Client: Which surface does this 66-residue minibinder cover on MT1877, an uncharacterized Mycobacterium tuberculosis protein?

Target: MGEVRVVGIRVEQPQNQPVLLLREANGDRYLPIWIGQSEAAAIALEQQGVEPPRPLTHDLIRDLIAALGHSLKEVRIVDLQEGTFYADLIFDRNIKVSARPSDSVAIALRVGVPIYVEEAVLAQAGLLIPDESDEEATTAVREDEVEKFKEFLDSVSPDDFKAT

Starting binder: SSEEEYQAAVERFTRRFEESIAYYRALVEQAEARGDSPQYIQFAKEMLEQDEAYYQIFLALVRAHQ

In silico complex, binder last:
Amino acid sequence: MGEVRVVGIRVEQPQNQPVLLLREANGDRYLPIWIGQSEAAAIALEQQGVEPPRPLTHDLIRDLIAALGHSLKEVRIVDLQEGTFYADLIFDRNIKVSARPSDSVAIALRVGVPIYVEEAVLAQAGLLIPDESDEEATTAVREDEVEKFKEFLDSVSPDDFKAT
Amino acid sequence: SSEEEYQAAVERFTRRFEESIAYYRALVEQAEARGDSPQYIQFAKEMLEQDEAYYQIFLALVRAHQ
């Protein structure tokens, strides 16, 4: 189980689908997770420290956790099956609640708790761009993938979701 | 009492979720009926999905409380 940090939200061309990008805290692997527009906006605004002009439901979840007398300890991305990622919210007294990874990450950012990813998930879907730049990984296909990744990182900023 | 405060919070958040879910269900229905853009319809559906997912998290926490 490795800790990850939110790099940001990117839009994947050509379908303009938002991608949540996570990076190992102590490694070079990145985990891309396709998410919905509402989750993308929520995560981007939280990274900017901007409160939206209208409360989103994910902000409500932070308040209700506290009001119910619980505390979130961490989020875990625990499995990947047939292109679908699975996550758990870990609360006090080891209460586990399944949730979509996008929701889980958004909640983790709002509450301020660490995010972990199972090694098997990183091994299956992680991008080892710096380590994958071994001689074989720097082939045209690998280099093209790295360049798309860099272009992806540059194509979307938290400001793209800022309310006007 | 703290039990009264807990029950009041459960009632408050239950109402909030039910109202939000009802709102987005209506929004999806109206957007589809008007023939709004696919992007707008998808946005409304995603908001409904998020509300329903968060409601299930809330209910799981309520069940785990006792």

Consultant: Its two helices cover a largely hydrophobic patch, including the target's helical Leu60, Leu64 and Leu68 and strand residues Leu89, Phe91 and Val97. Every structure and binding outcome here is computed, not measured.

Client: The starting binder is our incumbent, the best so far. Its Tyr23 grazes target Arg54, and Phe43 has no steady partner. Does p.Tyr23Phe + p.Phe43Met hold the target more firmly?

Consultant: No, about as firmly, by prediction. The binder shifts, setting Phe23 against target Val156, Asp160 and Phe161, and Met43 against target Phe149 and Phe152. Only improvements carry forward, so the incumbent stays.

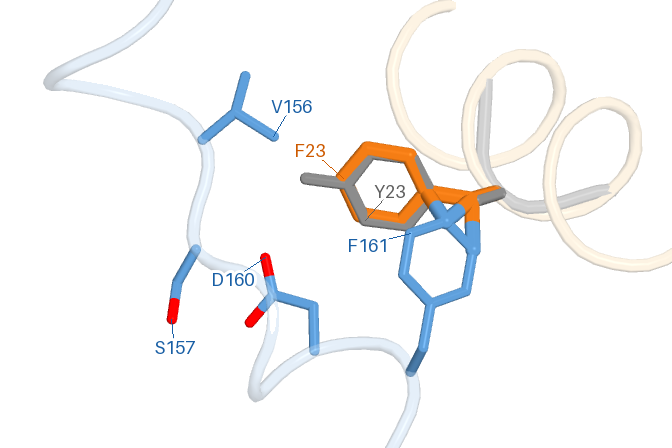
p.Tyr23Phe near target Val156, Ser157, Asp160 and Phe161 (blue), with the old side chain (gray) overlaid on the new (orange). Each close-up shows one of several predicted models, with close polar atoms joined by dashes; the text follows the consensus of the predictions, so the two can differ.

Client: Binder Glu46 brushes target Gln37 and Ser38, and His65 brushes target His70. Does p.Glu46Lys + p.His65Gln weaken binding?

Consultant: Yes, it is predicted to. Gln65 hydrogen-bonds to target Arg93, but Lys46 lands near target Arg100, where like charges may repel. The binder also moves, costing its Phe13 much of its packing.

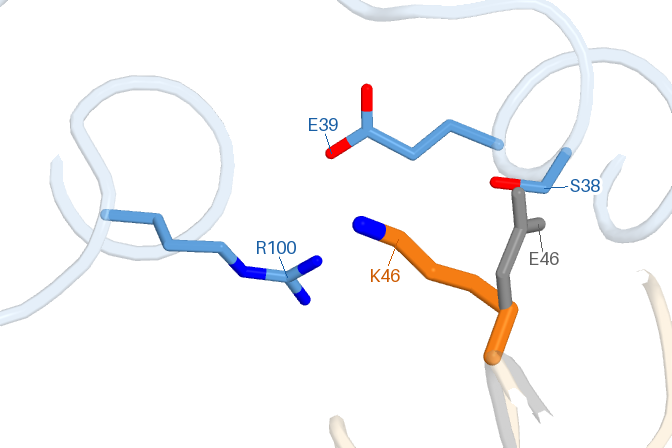
p.Glu46Lys, overlaid on the new pose, with target Ser38, Glu39 and Arg100.

Client: Binder Phe13 rests on target Leu60, Asp63, Leu64 and Ala67; Ala53 skims target Arg100 and Asp103. Determine whether binding rises after p.Phe13Tyr + p.Ala53Tyr.

Consultant: No, predicted binding falls. Tyr13 keeps those partners and Tyr53 hydrogen-bonds to target Arg100, but binder Ile57 loses target Leu89. Either added bulk or a buried hydroxyl could be responsible.

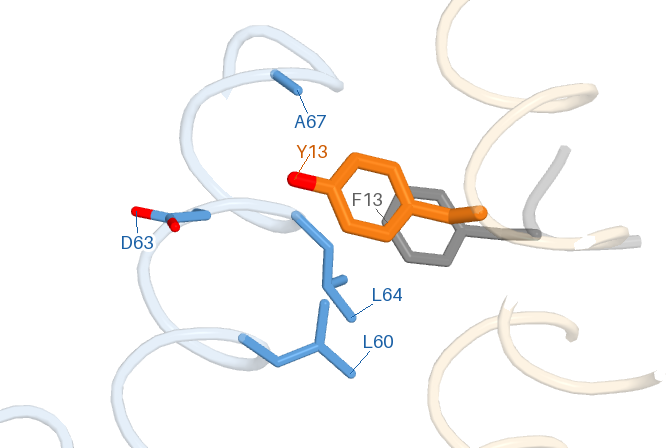
p.Phe13Tyr with target Leu60, Asp63, Leu64 and Ala67.

Client: Binder Tyr6 leans on target Leu68, which Val10 grazes; Gln50 skims target Ser38, Glu39 and Thr57. True or false: p.Tyr6Lys + p.Val10Phe + p.Gln50Trp changes binding very little.

Consultant: False; computed binding deteriorates sharply. No reliable binding arrangement emerges, so contacts cannot explain the loss.

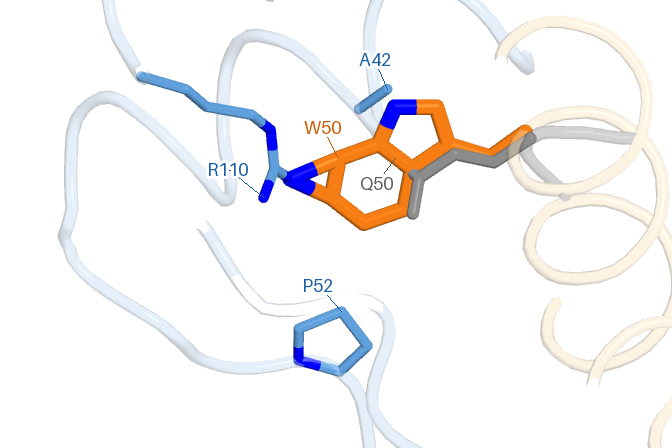
p.Gln50Trp, overlaid on the new pose, with target Ala42, Pro52 and Arg110.

Client: Is p.Phe43Met + p.Gln50Glu, replacing that unengaged phenylalanine and lightly touching glutamine, a poorer binder?

Consultant: Yes, poorer in the prediction. Met43 finds no steady partner, Glu50 hydrogen-bonds to target His58, and binder Leu61 loses target Leu68. A negative charge near target Glu39 may be unwelcome.

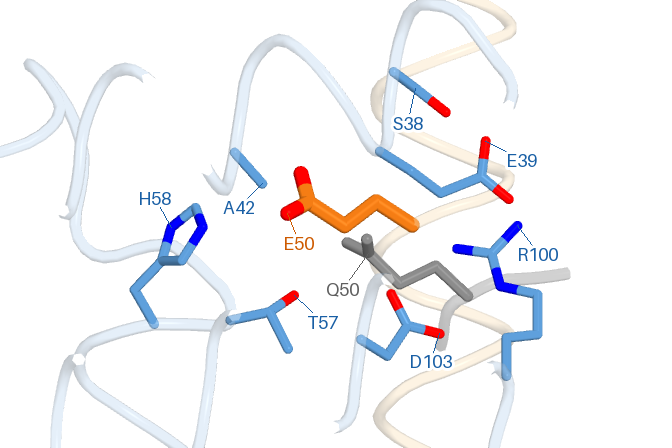
p.Gln50Glu with target Glu39, Thr57, His58 and Asp103.

Client: Binder Arg16, Tyr23 and His65 just reach target Leu60, Arg54 and His70, respectively. I'm curious whether p.Arg16Met + p.Tyr23Gln + p.His65Lys binds more firmly.

Consultant: No, about as firmly, as modelled. Met16 settles on target Leu60 while binder Phe13 leaves it, perhaps an even trade. Gln23 and Lys65 make little contact.

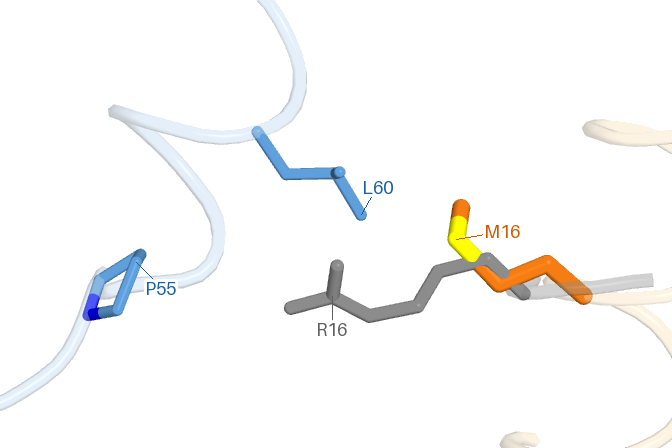
p.Arg16Met with target Pro55 and Leu60.

Client: Binder Glu19 lacks a steady partner, and Tyr23 still grazes target Arg54. Does p.Glu19Asn + p.Tyr23Phe weaken binding?

Consultant: No, it strengthens predicted binding and becomes the incumbent. In a shifted pose, Phe23 meets target Val156 and Pro158, while binder Leu27 and Tyr40 reach target Phe152. Asn19 brushes target Asp160, so removing a negative charge may help; Phe23 only tied when paired with Met43.

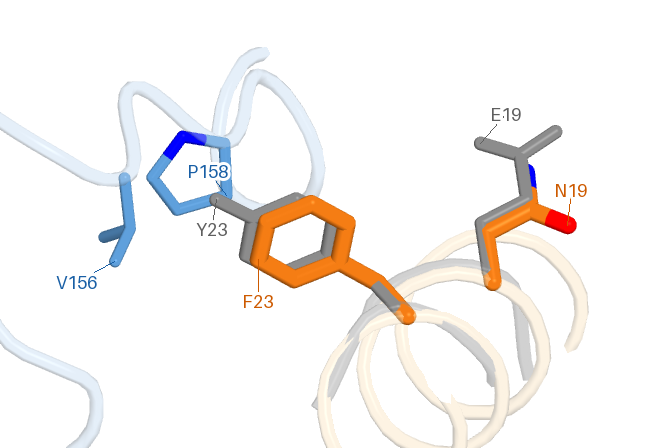
p.Glu19Asn + p.Tyr23Phe, overlaid on the new pose, with target Val156 and Pro158.

Client: Now binder Arg16 contacts target Leu60, Phe161 and Lys162; Ser20 grazes target Phe161; and Phe43 lies against target Gln37, Ser38, Lys148, Phe149 and Phe152. Determine whether binding rises after p.Arg16Lys + p.Ser20Asp + p.Phe43Met.

Consultant: No, it is expected to fall. Lys16 forms a salt bridge with target Asp159 and Asp20 meets target Pro158, but Met43 keeps only target Lys148 and Phe152. Thinner hydrophobic packing may outweigh the gains.

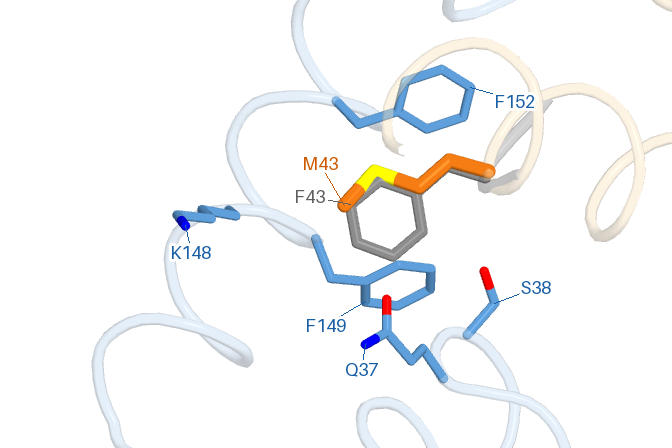
p.Phe43Met with target Gln37, Ser38, Lys148, Phe149 and Phe152.

Client: Binder Tyr6 rests on target Leu68, and Asp51 hydrogen-bonds to target Thr57. True or false: p.Tyr6Leu + p.Asp51Phe changes binding very little.

Consultant: False; modelled binding deteriorates. Leu6 keeps target Leu68, and Phe51 presses against target Leu56 and Thr57 without the hydrogen bond. The ring may be too bulky, though neither swap is isolated.

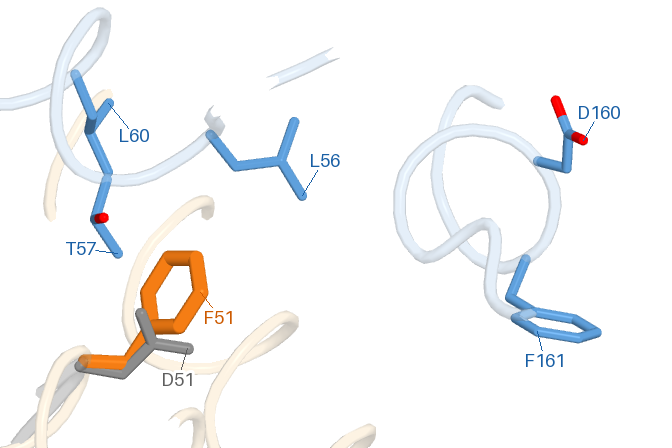
p.Asp51Phe with target Leu56, Thr57 and Leu60.

Client: Binder Glu46 hydrogen-bonds to target Ser38 and the Gln37 backbone; Ala60 sits on target Val97. Is the p.Glu46Asn + p.Ala60Ile variant a poorer binder?

Consultant: Yes, far poorer, by prediction. Ile60 still touches target Val97, but Asn46 loses the hydrogen bonds, plausibly because it is shorter and uncharged.

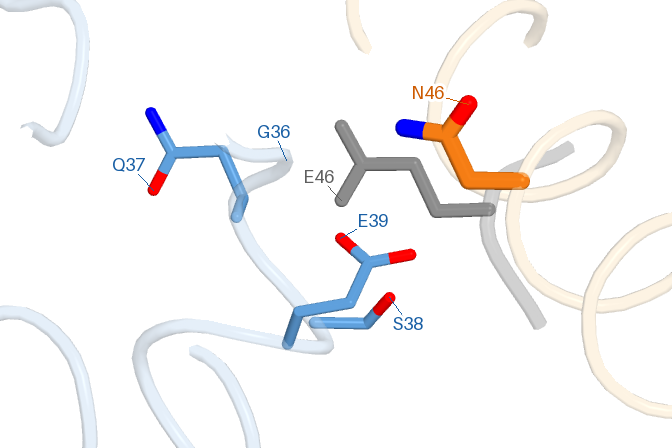
p.Glu46Asn with target Gly36, Gln37, Ser38 and Glu39.

Client: Binder Asn19 brushes target Asp160, Phe43 covers the patch around target Phe149, and Asp51 bonds to target Thr57. Does p.Asn19Gly + p.Phe43Met + p.Asp51Val hold more firmly?

Consultant: No, the computed hold is similar. Gly19 has no steady partner, Met43 keeps only target Phe152, and Val51 grazes target Thr57. New hydrogen bonds, including binder Gln50 to target Ser38, may compensate.

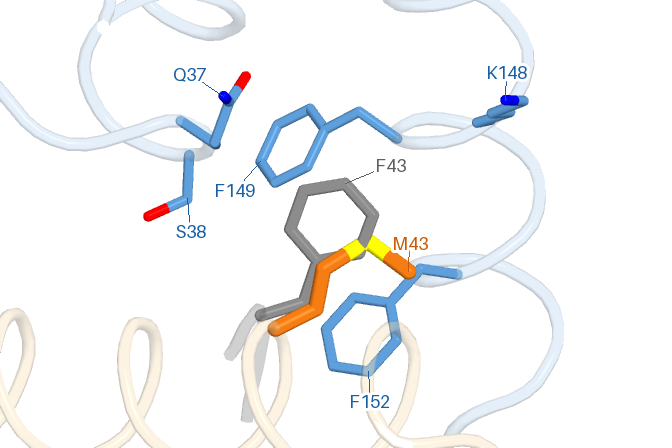
p.Phe43Met with target Gln37, Ser38, Lys148, Phe149 and Phe152.

Client: Binder Tyr54 contacts target Thr57, His58, Ile61, Asp103 and Ile107; Ala60 touches target Val97. Does p.Tyr54Asn + p.Ala60Ser weaken binding?

Consultant: No, predicted binding strengthens, making this the incumbent. Asn54 keeps target Thr57 and Ile61 and hydrogen-bonds to Asp103, while Ser60 stays on target Val97. A small amide may suit this partly polar spot, although the swaps' contributions are not separated.

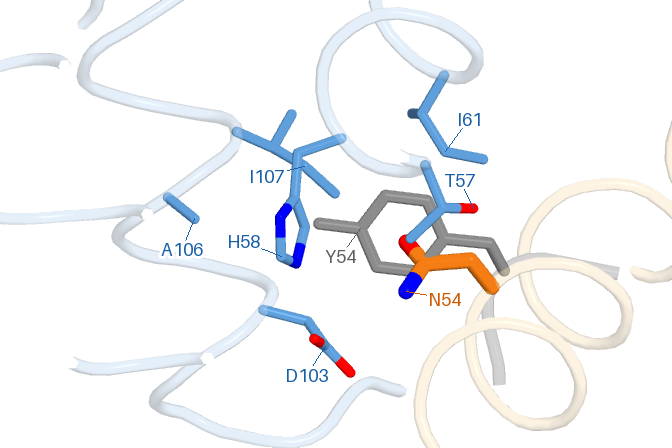
p.Tyr54Asn with target Thr57, His58, Ile61, Asp103 and Ile107.

Client: Binder Leu27 lies on target Phe152 and Val156, and Phe43 on target Gln37, Lys148, Phe149 and Phe152. Asp36, in the binder's loop, is unengaged. Determine whether binding rises after p.Leu27Met + p.Asp36Asn + p.Phe43Met.

Consultant: No, predicted binding probably falls. Met27 trades target Phe152 for Phe161, Met43 keeps only target Phe152, and Asn36 stays unengaged. Reduced aromatic packing could be the cause.

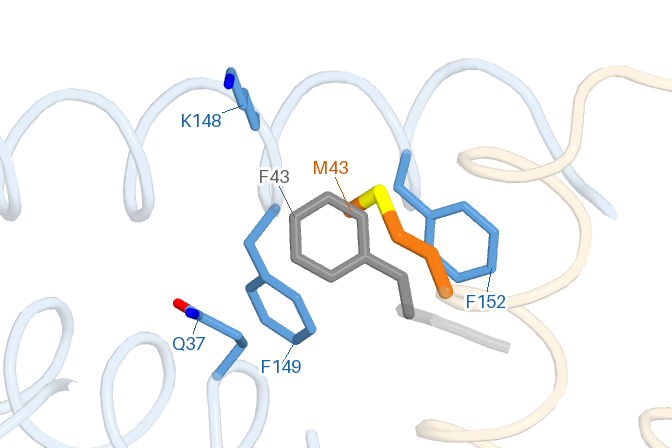
p.Phe43Met with target Gln37, Lys148, Phe149 and Phe152.

Client: Take that same Leu27 and binder Ala33, which has no steady contact. True or false: p.Leu27Met + p.Ala33Glu changes binding very little.

Consultant: False; predicted binding deteriorates greatly. The binder's placement is too uncertain to suggest why.

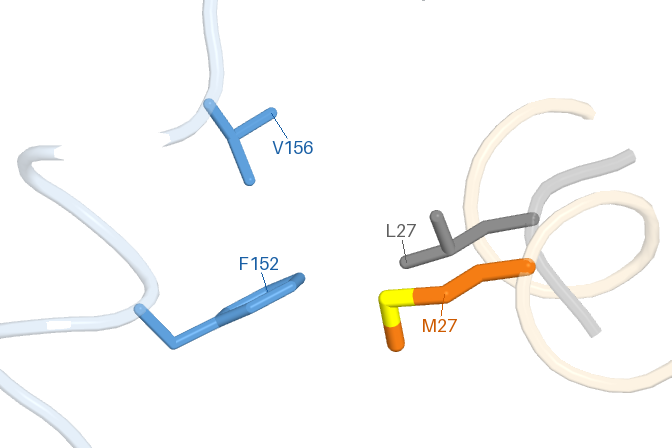
p.Leu27Met with target Phe152 and Val156.

Client: Is p.Leu27Met + p.Phe43Met alone, replacing two neighbours of target Phe152, a poorer binder?

Consultant: Yes, much poorer as computed, with no dependable pose. Flexible methionines might define this surface less well.

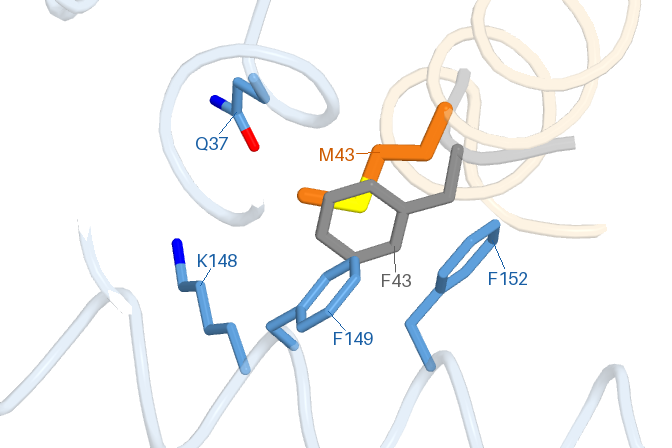
p.Phe43Met with target Gln37, Lys148, Phe149 and Phe152.

Client: Binder Lys45 has no steady partner. I'd appreciate your view on whether changing it with that pair, as p.Leu27Met + p.Phe43Met + p.Lys45Arg, binds more firmly than the incumbent.

Consultant: No, far less firmly, by prediction. Again there are no trustworthy contacts to interpret.

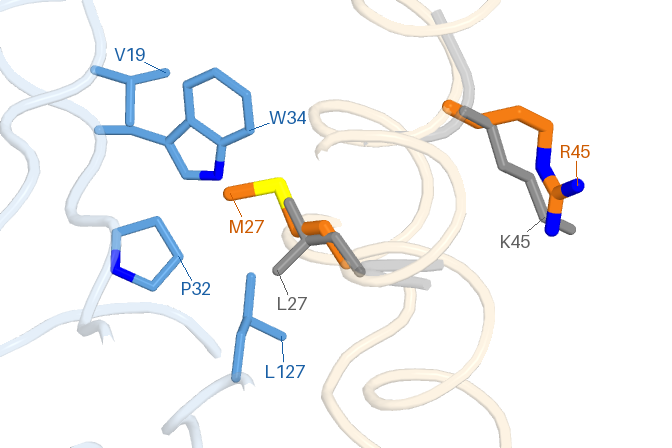
p.Leu27Met + p.Lys45Arg, overlaid on the new pose, with target Val19, Pro32, Trp34 and Leu127.

Client: In the incumbent, Asp51 now only skims target Thr57. With the same pair beside target Phe152, does p.Leu27Met + p.Phe43Met + p.Asp51Val weaken binding?

Consultant: No, it strengthens modelled binding and becomes the incumbent. Both methionines meet target Phe152, and binder Gln50 gains hydrogen bonds to target Ser38, Glu39 and Thr57. Val51 makes the difference from the methionine pair alone, yet hardly touches target Thr57. Shedding a poorly paired charge may help, though an earlier variant with Val51 only tied.

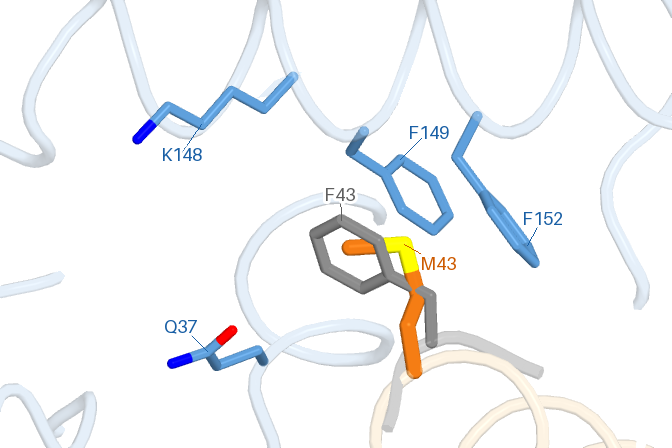
p.Phe43Met with target Gln37, Lys148, Phe149 and Phe152.

Client: Binder Asn19 grazes target Asp160, and Ala64 rests on target Ile95. Determine whether binding rises after p.Asn19Tyr + p.Ala64Met.

Consultant: No, predicted binding stays about flat. Tyr19 lies against target Pro158 and Asp160, and Met64 keeps target Ile95. Losses elsewhere, including binder Gln50's bond to target Ser38, may cancel any gain.

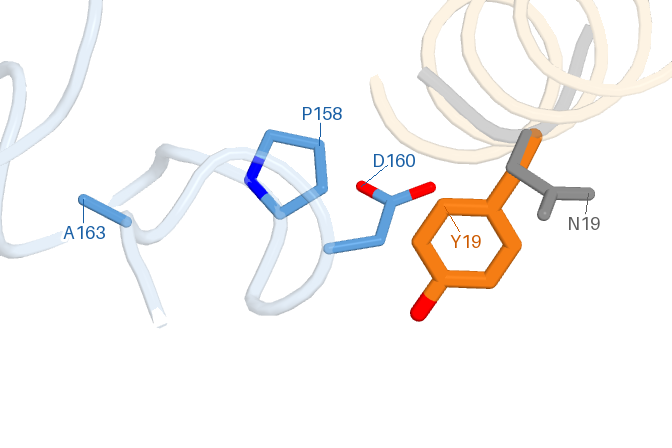
p.Asn19Tyr with target Pro158, Asp160 and Ala163.

Client: Which design is best overall?

Consultant: The one carrying p.Glu19Asn + p.Tyr23Phe + p.Leu27Met + p.Phe43Met + p.Asp51Val + p.Tyr54Asn + p.Ala60Ser. It is predicted to bind far better than the start, with a confidently modelled interface.

Its sequence: SSEEEYQAAVERFTRRFENSIAFYRAMVEQAEARGDSPQYIQMAKEMLEQVEANYQIFLSLVRAHQ

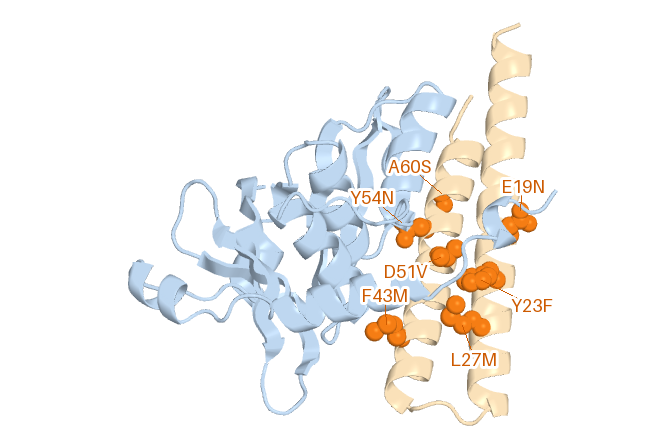
The final complex, with the target pale blue, the binder pale orange and changed side chains as orange spheres.

Client: What does this target want from a binder?

Consultant: The predictions favor a hydrophobic core: binder Phe13, Phe17 and Phe58 over the target's helical leucines, and binder Ile57 and Leu61 on its strands. Binder Phe23, Met27, Tyr40, Met43 and Met47 add a second nonpolar patch around target Phe149, Phe152 and Val156.

Between these, they favor hydrogen bonding: binder Glu46 to the target backbone at Gln37 and Ser38, Gln50 to target Ser38, Glu39 and Thr57, and Asn54 to target Asp103.

They disfavor variants with lysine or asparagine at binder position 46, glutamate at 50, or large aromatics at 50, 51 or 53, although each came with other swaps. The methionines at 27 and 43 are favored only alongside Val51, so judge each swap in the context of the others.